Engineering a nanobody against translation initiation factor 5A

The target was translation initiation factor 5A from Pyrobaculum neutrophilum.

Target sequence: MSTKYVEAGELKEGSYVVIDGEPCRVVEIEKSKTGKHGSAKARIVAVGVFDGGKRTLSLPVDAQVEVPIIEKFTAQVLSISGDIIQLMDMRDYKTIEVPMSYVEEEAKGRLAPGAEVEVWQILDRFKIVRVK

Starting nanobody, numbered sequentially along the chain: DVQLVESGGGLVQAGGSLRLSCAASGFTFDNYFDYWGRQAPGKGREWVSGIFSSEGNTYYADSVKGRFTISRDNAKNTLYLQMNNLKPEDTALYYCARVDLVNFKEQYWGQGTQVTVSS

The two are predicted to dock like this:
């Protein structure tokens, strides 16, 4: 499990951030000064990568936030059984189970045994992002 | 109880051919994915080719496509790898593996057979 810290002011739309232990993608960020003597603040709207849940943060631009380190690799689909996709990780040939809810919508229609897929590992969970 | 045994490796000159065999025994499940992998000295393992038991669809790594052919003989319960136009970079320990597609946690390996390609 791997993360790093950056200042909230470094985030932008499309950045990734961990909120309450959940990796999220920033969909909106507004930076503003609060009062003439206050420090700048960032208001962040983000969507959970795995659960789709909307989250909002408001914090100083110099506050530290946790950002996930995303590992990307190729896997081969071995089987699709109910809501579970069984993959072979082509780096080490270990098998991985990924629930269908962790598959990007655009990839779902192209999943089949034998297909090669791009997988993202984020905080010990796996997401199928596309069929190659 | 369950066993995968490779054979057919050896020394061959570049441009030559070899046929590897992987004899399977003791398995009770009939839905599986078989594959060949290889490992050269000082390098990581490389996936080479695979075949599904149910439909017989075959798959190849780009590095071997067009030169290697995977196949099965169901009567002999044996997996084959026909290797043509061999190159020195094909030198490796070749092993077969079987993934149980019914109980996904089970994967089995053979011990490997050495292939050495001289220039």
């Amino acid at each position: 499990m791997s993360t790093k810290y950056v200042e909230a002011g470094e985030l932008k739309e499309g950045s990734y951030v961990v909120i309450d232990g959940e990796p999220c993608r920033v969909v909106e960020i507004e930076k503003s000064k609060t009062g003439k003597h206050g420090s700048a603040k960032a208001r962040i709207v983000a969507v959970g990568v795995f659960d789709g849940g909307k989250r909002t943060l408001s914090l100083p631009v110099d506050a530290q936030v946790e950002v996930p380190i995303i590992e990307k690799f190729t896997a081969q689909v071995l089987s699709i059984s109910g809501d579970i996709i069984q993959l072979m990780d082509m780096r080490d040939y270990k098998t991985i189970e990924v629930p269908m809810s962790y598959v990007e919508e655009e990839a779902k229609g192209r999943l089949a045994p034998g297909a090669e897929v791009e997988v993202w590992q984020i905080l010990d969970r796996f997401k199928i992002v596309r069929v190659k | 109880d369950v066993q995968l045994v490779e054979s057919g490796g050896g020394l061959v000159q570049a441009g030559g051919s070899l046929r590897l065999s992987c004899a399977a025994s003791g398995f009770t499940f009939d839905n599986y994915f078989d594959y060949w992998g290889r490992q050269a000295p000082g390098k990581g393992r490389e996936w080479v080719s695979g075949i599904f038991s149910s439909e017989g669809n075959t798959y190849y790594a780009d590095s071997v496509k067009g030169r290697f052919t995977i196949s099965r003989d169901n009567a002999k319960n044996t997996l084959y790898l026909q290797m043509n136009n061999l190159k020195p970079e094909d030198t490796a320990l070749y092993y077969c593996a079987r993934v149980d597609l019914v109980n996904f946690k089970e994967q089995y390996w053979g011990q490997g057979t050495q292939v050495t390609v001289s220039s």

All structures and effects on binding described here were computed, not measured.

The first variant carried F33Y in CDR1, ranked far better than the starting design and became the incumbent. The binder's Phe33 had rested against target Leu78. Tyr33 kept that contact and added a hydrogen bond to target Gln76. The new hydroxyl probably explained the gain, which came even though the binder's Phe104 lost its packing against target Leu78 and Thr95.

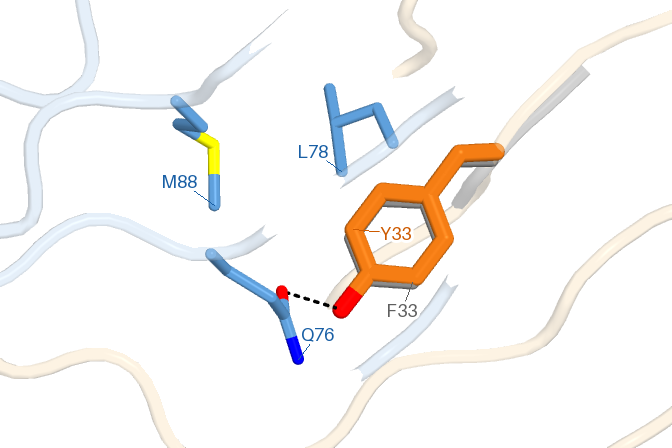
F33Y is shown with the old side chain in gray, the new one in orange and target Gln76, Leu78 and Met88 in blue. These views use one predicted model apiece and draw its polar contacts as dashes; the text follows the consensus of the predictions, so the two can differ.

With Y33V, computed binding went down sharply, and Tyr33 was retained. The nanobody could not be placed reliably on the target, so no new contacts could be read. Valine has no hydroxyl to offer target Gln76 and was probably too short to replace the ring against Leu78.

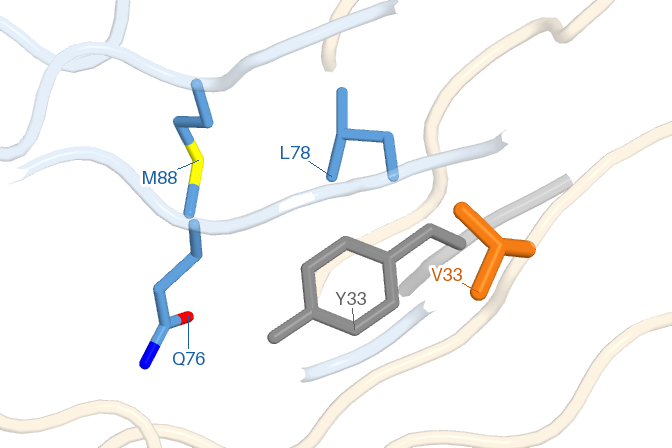
Y33V is shown with target Gln76, Leu78 and Met88.

The variant N31D/F104P ranked worse than the incumbent and was set aside. In CDR3, Phe104 had lain against target Glu97, whereas Pro104 met Gln86 and Thr95 and formed a backbone hydrogen bond to Thr95. The binder's Tyr35 and Trp109 gained contact with target Tyr93, while its Val99 lost contact with target Leu78. Binder position 31 had no lasting contact as either asparagine or aspartate, and the contacts did not explain the decline.

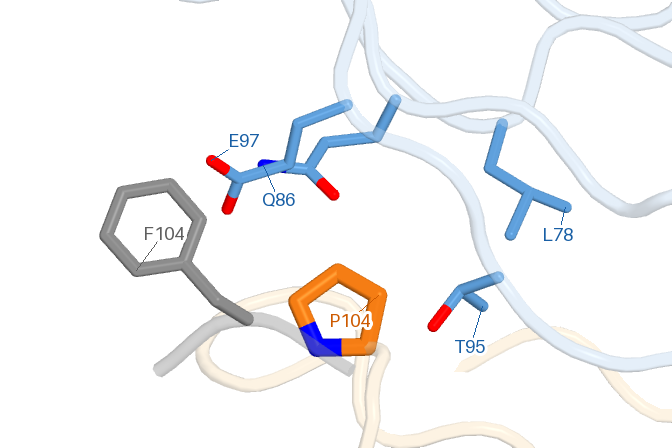
F104P is shown with target Leu78, Gln86, Thr95 and Glu97.

E55N/F104P was predicted to boost binding slightly, and both substitutions were carried forward. Pro104 again exchanged target Glu97 for Gln86 and Thr95, while position 55 in CDR2 made no consistent contact before or after. Because the same proline appeared in both a loss and a gain, the accompanying substitutions evidently mattered. N31D added a negative charge and E55N removed one, so a longer-range electrostatic effect was possible, though unproven.

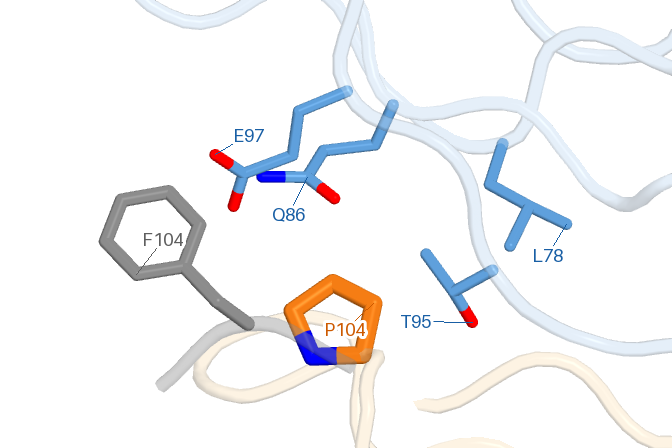
F104P in the E55N/F104P variant is shown with target Leu78, Gln86, Thr95 and Glu97.

F52I/P104K ranked far worse, leaving the incumbent in place. Phe52 in CDR2 had packed against target Leu78, Pro113 and Gly114, but isoleucine only grazed the first two. Lys104 made backbone hydrogen bonds to target Gln86 and Thr95 but lacked the proline's packing against Thr95. The framework residue Arg45 also lost its hydrogen bond to the backbone of target Asp92. Either substitution could have been responsible.

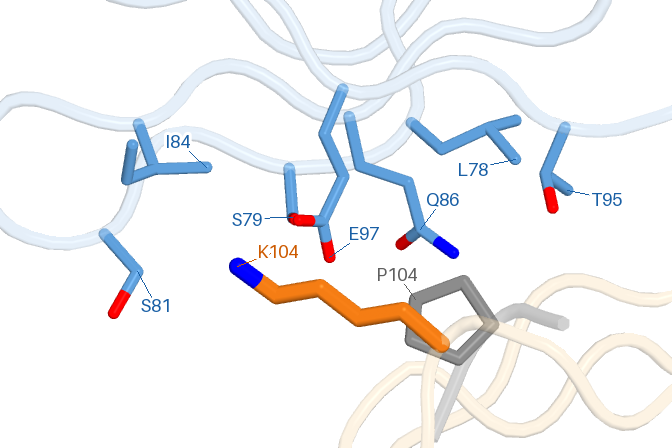
P104K is shown with nearby target residues, including Gln86, Thr95 and Glu97.

Computed binding went up slightly with Y35W/K105S, which became the incumbent. Trp35 in CDR1 lay against target Met88 and Tyr93, as the tyrosine had, and Ser105 in CDR3 brushed target Thr95 as lightly as the lysine had. The broader indole ring may have covered the methionine and its aromatic neighbor more fully, but this pair alone could not assign the credit.

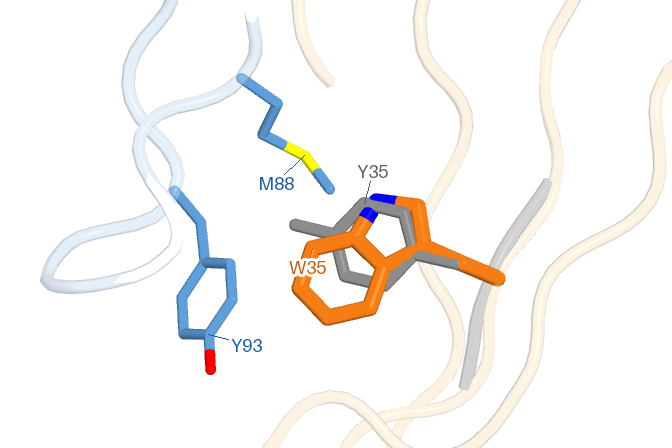
Y35W is shown with target Met88 and Tyr93.

F52V/Q107L was predicted to diminish binding greatly and was discarded. No dependable binding arrangement emerged. In the incumbent, Phe52 had covered target Leu78, Pro113 and Gly114, and Gln107 in CDR3 had hydrogen-bonded to the backbone of target Tyr93. Removing a ring and an amide together plausibly weakened two separate parts of the interface.

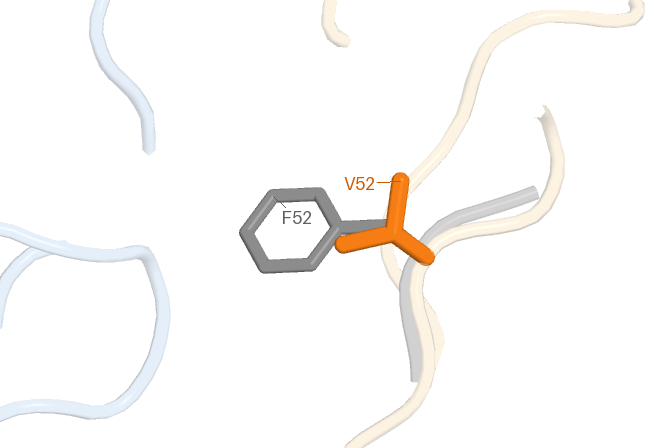
F52V is shown with the old binder laid onto the new pose and no target residue drawn.

The variant W35I/F52M ranked far worse and was not kept. Ile35 still reached target Met88 and Tyr93, but Met52 held only Leu78, giving up Pro113 and Gly114. The binder's Arg45 exchanged its contacts with target Asp92 and Tyr93 for a hydrogen bond to the backbone of Arg91. A flexible chain seemed a poor replacement for the flat ring at position 52, although the smaller residue at 35 may have contributed.

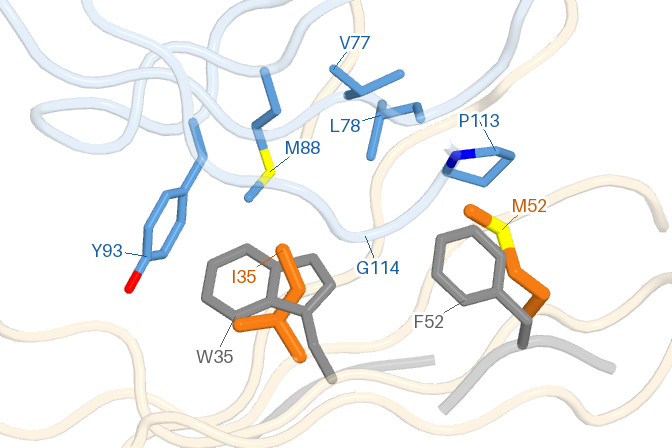
W35I and F52M are shown with target Leu78, Met88, Tyr93, Pro113 and Gly114.

With the reversion W35Y, computed binding went down slightly, so Trp35 stayed. Tyrosine here touched target Met88 but not Tyr93, and the framework residue Trp109 also lost Tyr93. A new hydrogen bond from the binder's Gln107 to target Thr95 apparently did not compensate. Since Ser105 was unchanged, this variant isolated a small predicted advantage for tryptophan.

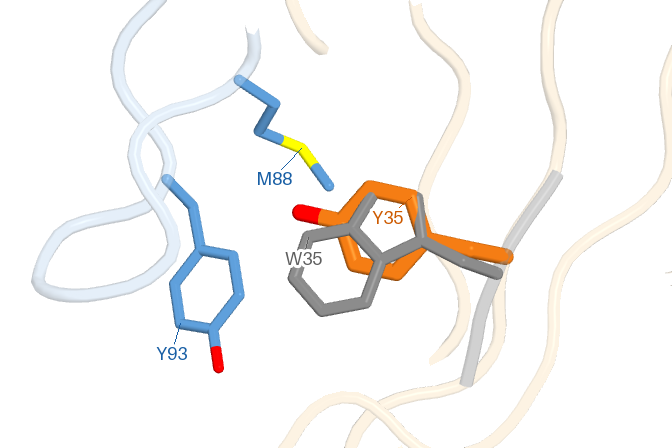
W35Y is shown with target Met88 and Tyr93.

F52I on its own ranked far worse and was rejected. Isoleucine made only glancing contact with target Leu78 and Pro113 and none with Gly114, and the binder's Arg45 and Trp109 lost contacts with target Asp92 and Tyr93, respectively. This substitution could therefore have accounted for the earlier result with F52I/P104K. Hydrophobicity alone appeared insufficient without the reach and flat face of phenylalanine.

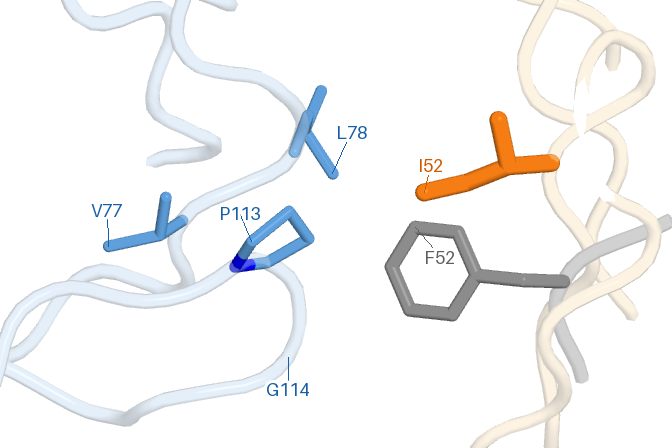
F52I is shown with target Val77, Leu78, Pro113 and Gly114.

F52Y was predicted to diminish binding, and the incumbent stood. Tyr52 remained against target Pro113 and Gly114 and hydrogen-bonded to the backbone of Val77, Leu78 and Gly114, but it no longer packed against Leu78. The binder's Arg45 lost its hydrogen bonds to target Asp92 and Tyr93. Accommodating the hydroxyl may have cost more, in shed water and disturbed packing, than the new bonds returned.

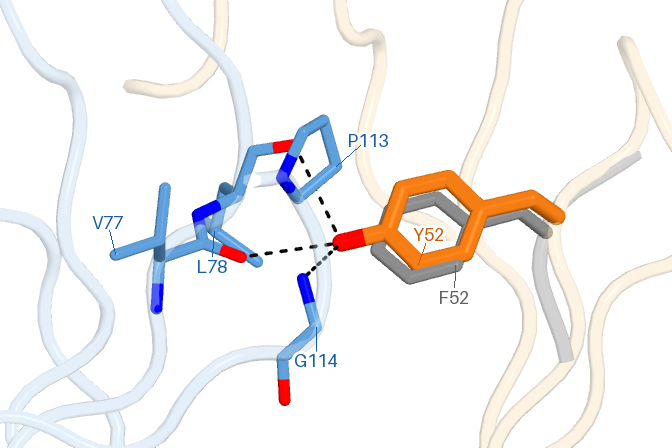
F52Y is shown with target Val77, Leu78, Pro113 and Gly114.

Computed binding went down steeply with Y33P/S105K, and neither substitution was kept. The prediction did not settle on a trustworthy complex. Position 105 had been peripheral as either serine or lysine, which made the proline the likelier cause. It removed the side chain that had engaged target Gln76 and Leu78, and it may also have distorted CDR1.

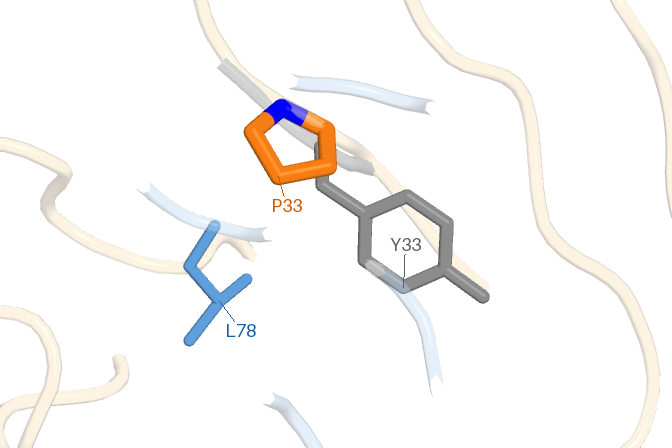
Y33P is shown with target Leu78, with the old binder laid onto the new pose.

F52E/S105L ranked far worse and was dropped. Glu52 lost the phenylalanine's partners and merely skimmed target Ile80, while Leu105, like serine, hardly met target Thr95. The nanobody shifted on the target, with its Tyr33 losing the bond to target Gln76 and its Trp35 moving from target Tyr93 to Leu78. A carboxylate was probably ill suited to the largely nonpolar patch that the ring had covered.

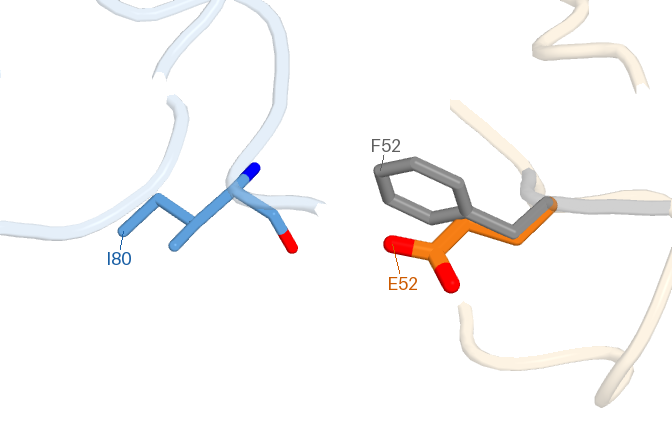
F52E is shown with target Ile80, with the old binder laid onto the new pose.

V99F/Q107V, both in CDR3, was predicted to diminish binding greatly and was not adopted. Phe99 packed against target Leu78 and Thr95, where valine had only brushed Leu78, but Val107 could not make the glutamine's hydrogen bond to the backbone of target Tyr93. The binder's Arg45, Tyr59 and Pro104 also lost hydrogen bonds, to target Asp92, Pro113 and Thr95, respectively. Crowding by the new ring, loss of the amide or both may have unsettled the interface.

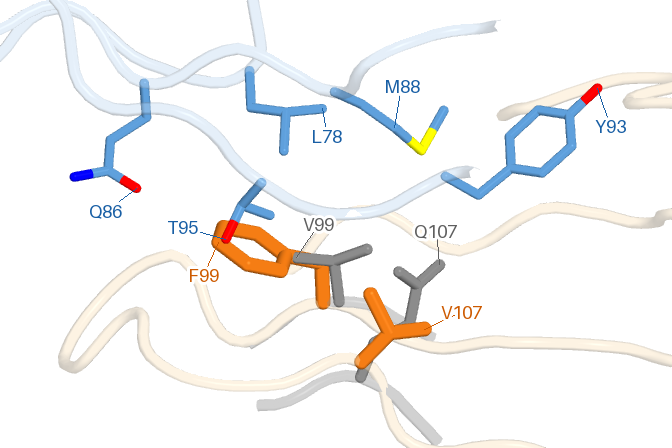
V99F and Q107V are shown with target Leu78, Gln86, Met88, Tyr93 and Thr95.

W35R/P104H ranked worse, and the incumbent was unchanged. Arg35 still lay against target Met88 and Tyr93, but His104 only touched Thr95 and Glu97 lightly, in place of the proline's closer contacts. The binder's Ser105 gained hydrogen bonds to target Gln86 and Thr95, while its Arg45 lost the bond to target Asp92 and its packing against Tyr93. A charge on a nonpolar patch or a less rigid CDR3 could each have explained the loss.

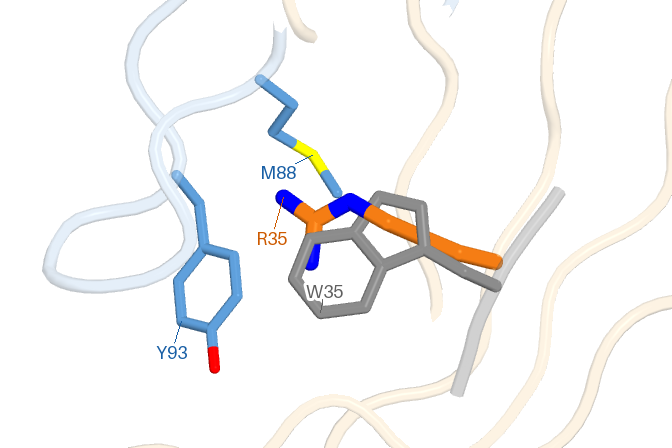
W35R is shown with target Met88 and Tyr93.

The best design overall was F33Y/Y35W/E55N/F104P/K105S. It ranked far better than the starting nanobody, and its interface was predicted with moderate confidence.

Final sequence: DVQLVESGGGLVQAGGSLRLSCAASGFTFDNYYDWWGRQAPGKGREWVSGIFSSNGNTYYADSVKGRFTISRDNAKNTLYLQMNNLKPEDTALYYCARVDLVNPSEQYWGQGTQVTVSS

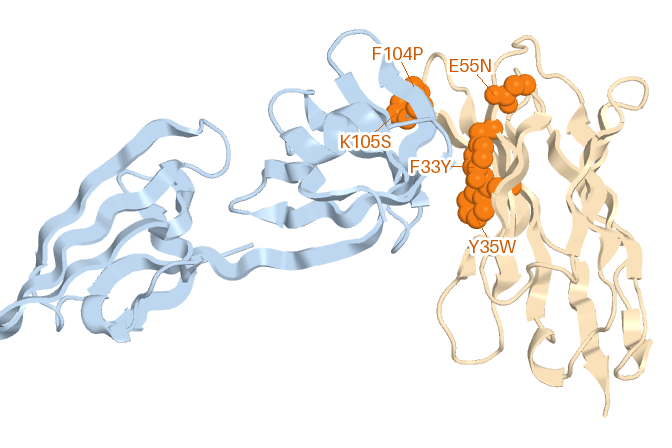
The final complex is shown with the target in pale blue, the binder in pale orange and the side chains that differ from the start as orange spheres.

Against this target, the predictions favored aromatic side chains around Leu78 and on the Met88 and Tyr93 patch. Binder position 33 did best with tyrosine, which reached both Leu78 and Gln76 of the target. Position 52 did best with phenylalanine, spanning target Leu78, Pro113 and Gly114, and position 35 slightly preferred tryptophan to tyrosine. The binder's Arg45, Trp47, Gln107 and Trp109 gathered around target Tyr93, and its Tyr59, Leu101 and Pro104 added contacts, although none of these was tested by a single substitution.

The predictions disfavored valine or proline at position 33 and aliphatic, acidic or hydroxyl-bearing residues at 52. They also favored preserving the hydrogen bond from the binder's Arg45 to the backbone of target Asp92, which many lower-ranking variants had lost. Phenylalanine-to-tyrosine substitution raised computed binding at position 33, where the ring's packing survived, and lowered it at 52, where new hydrogen bonds came at the expense of established contacts.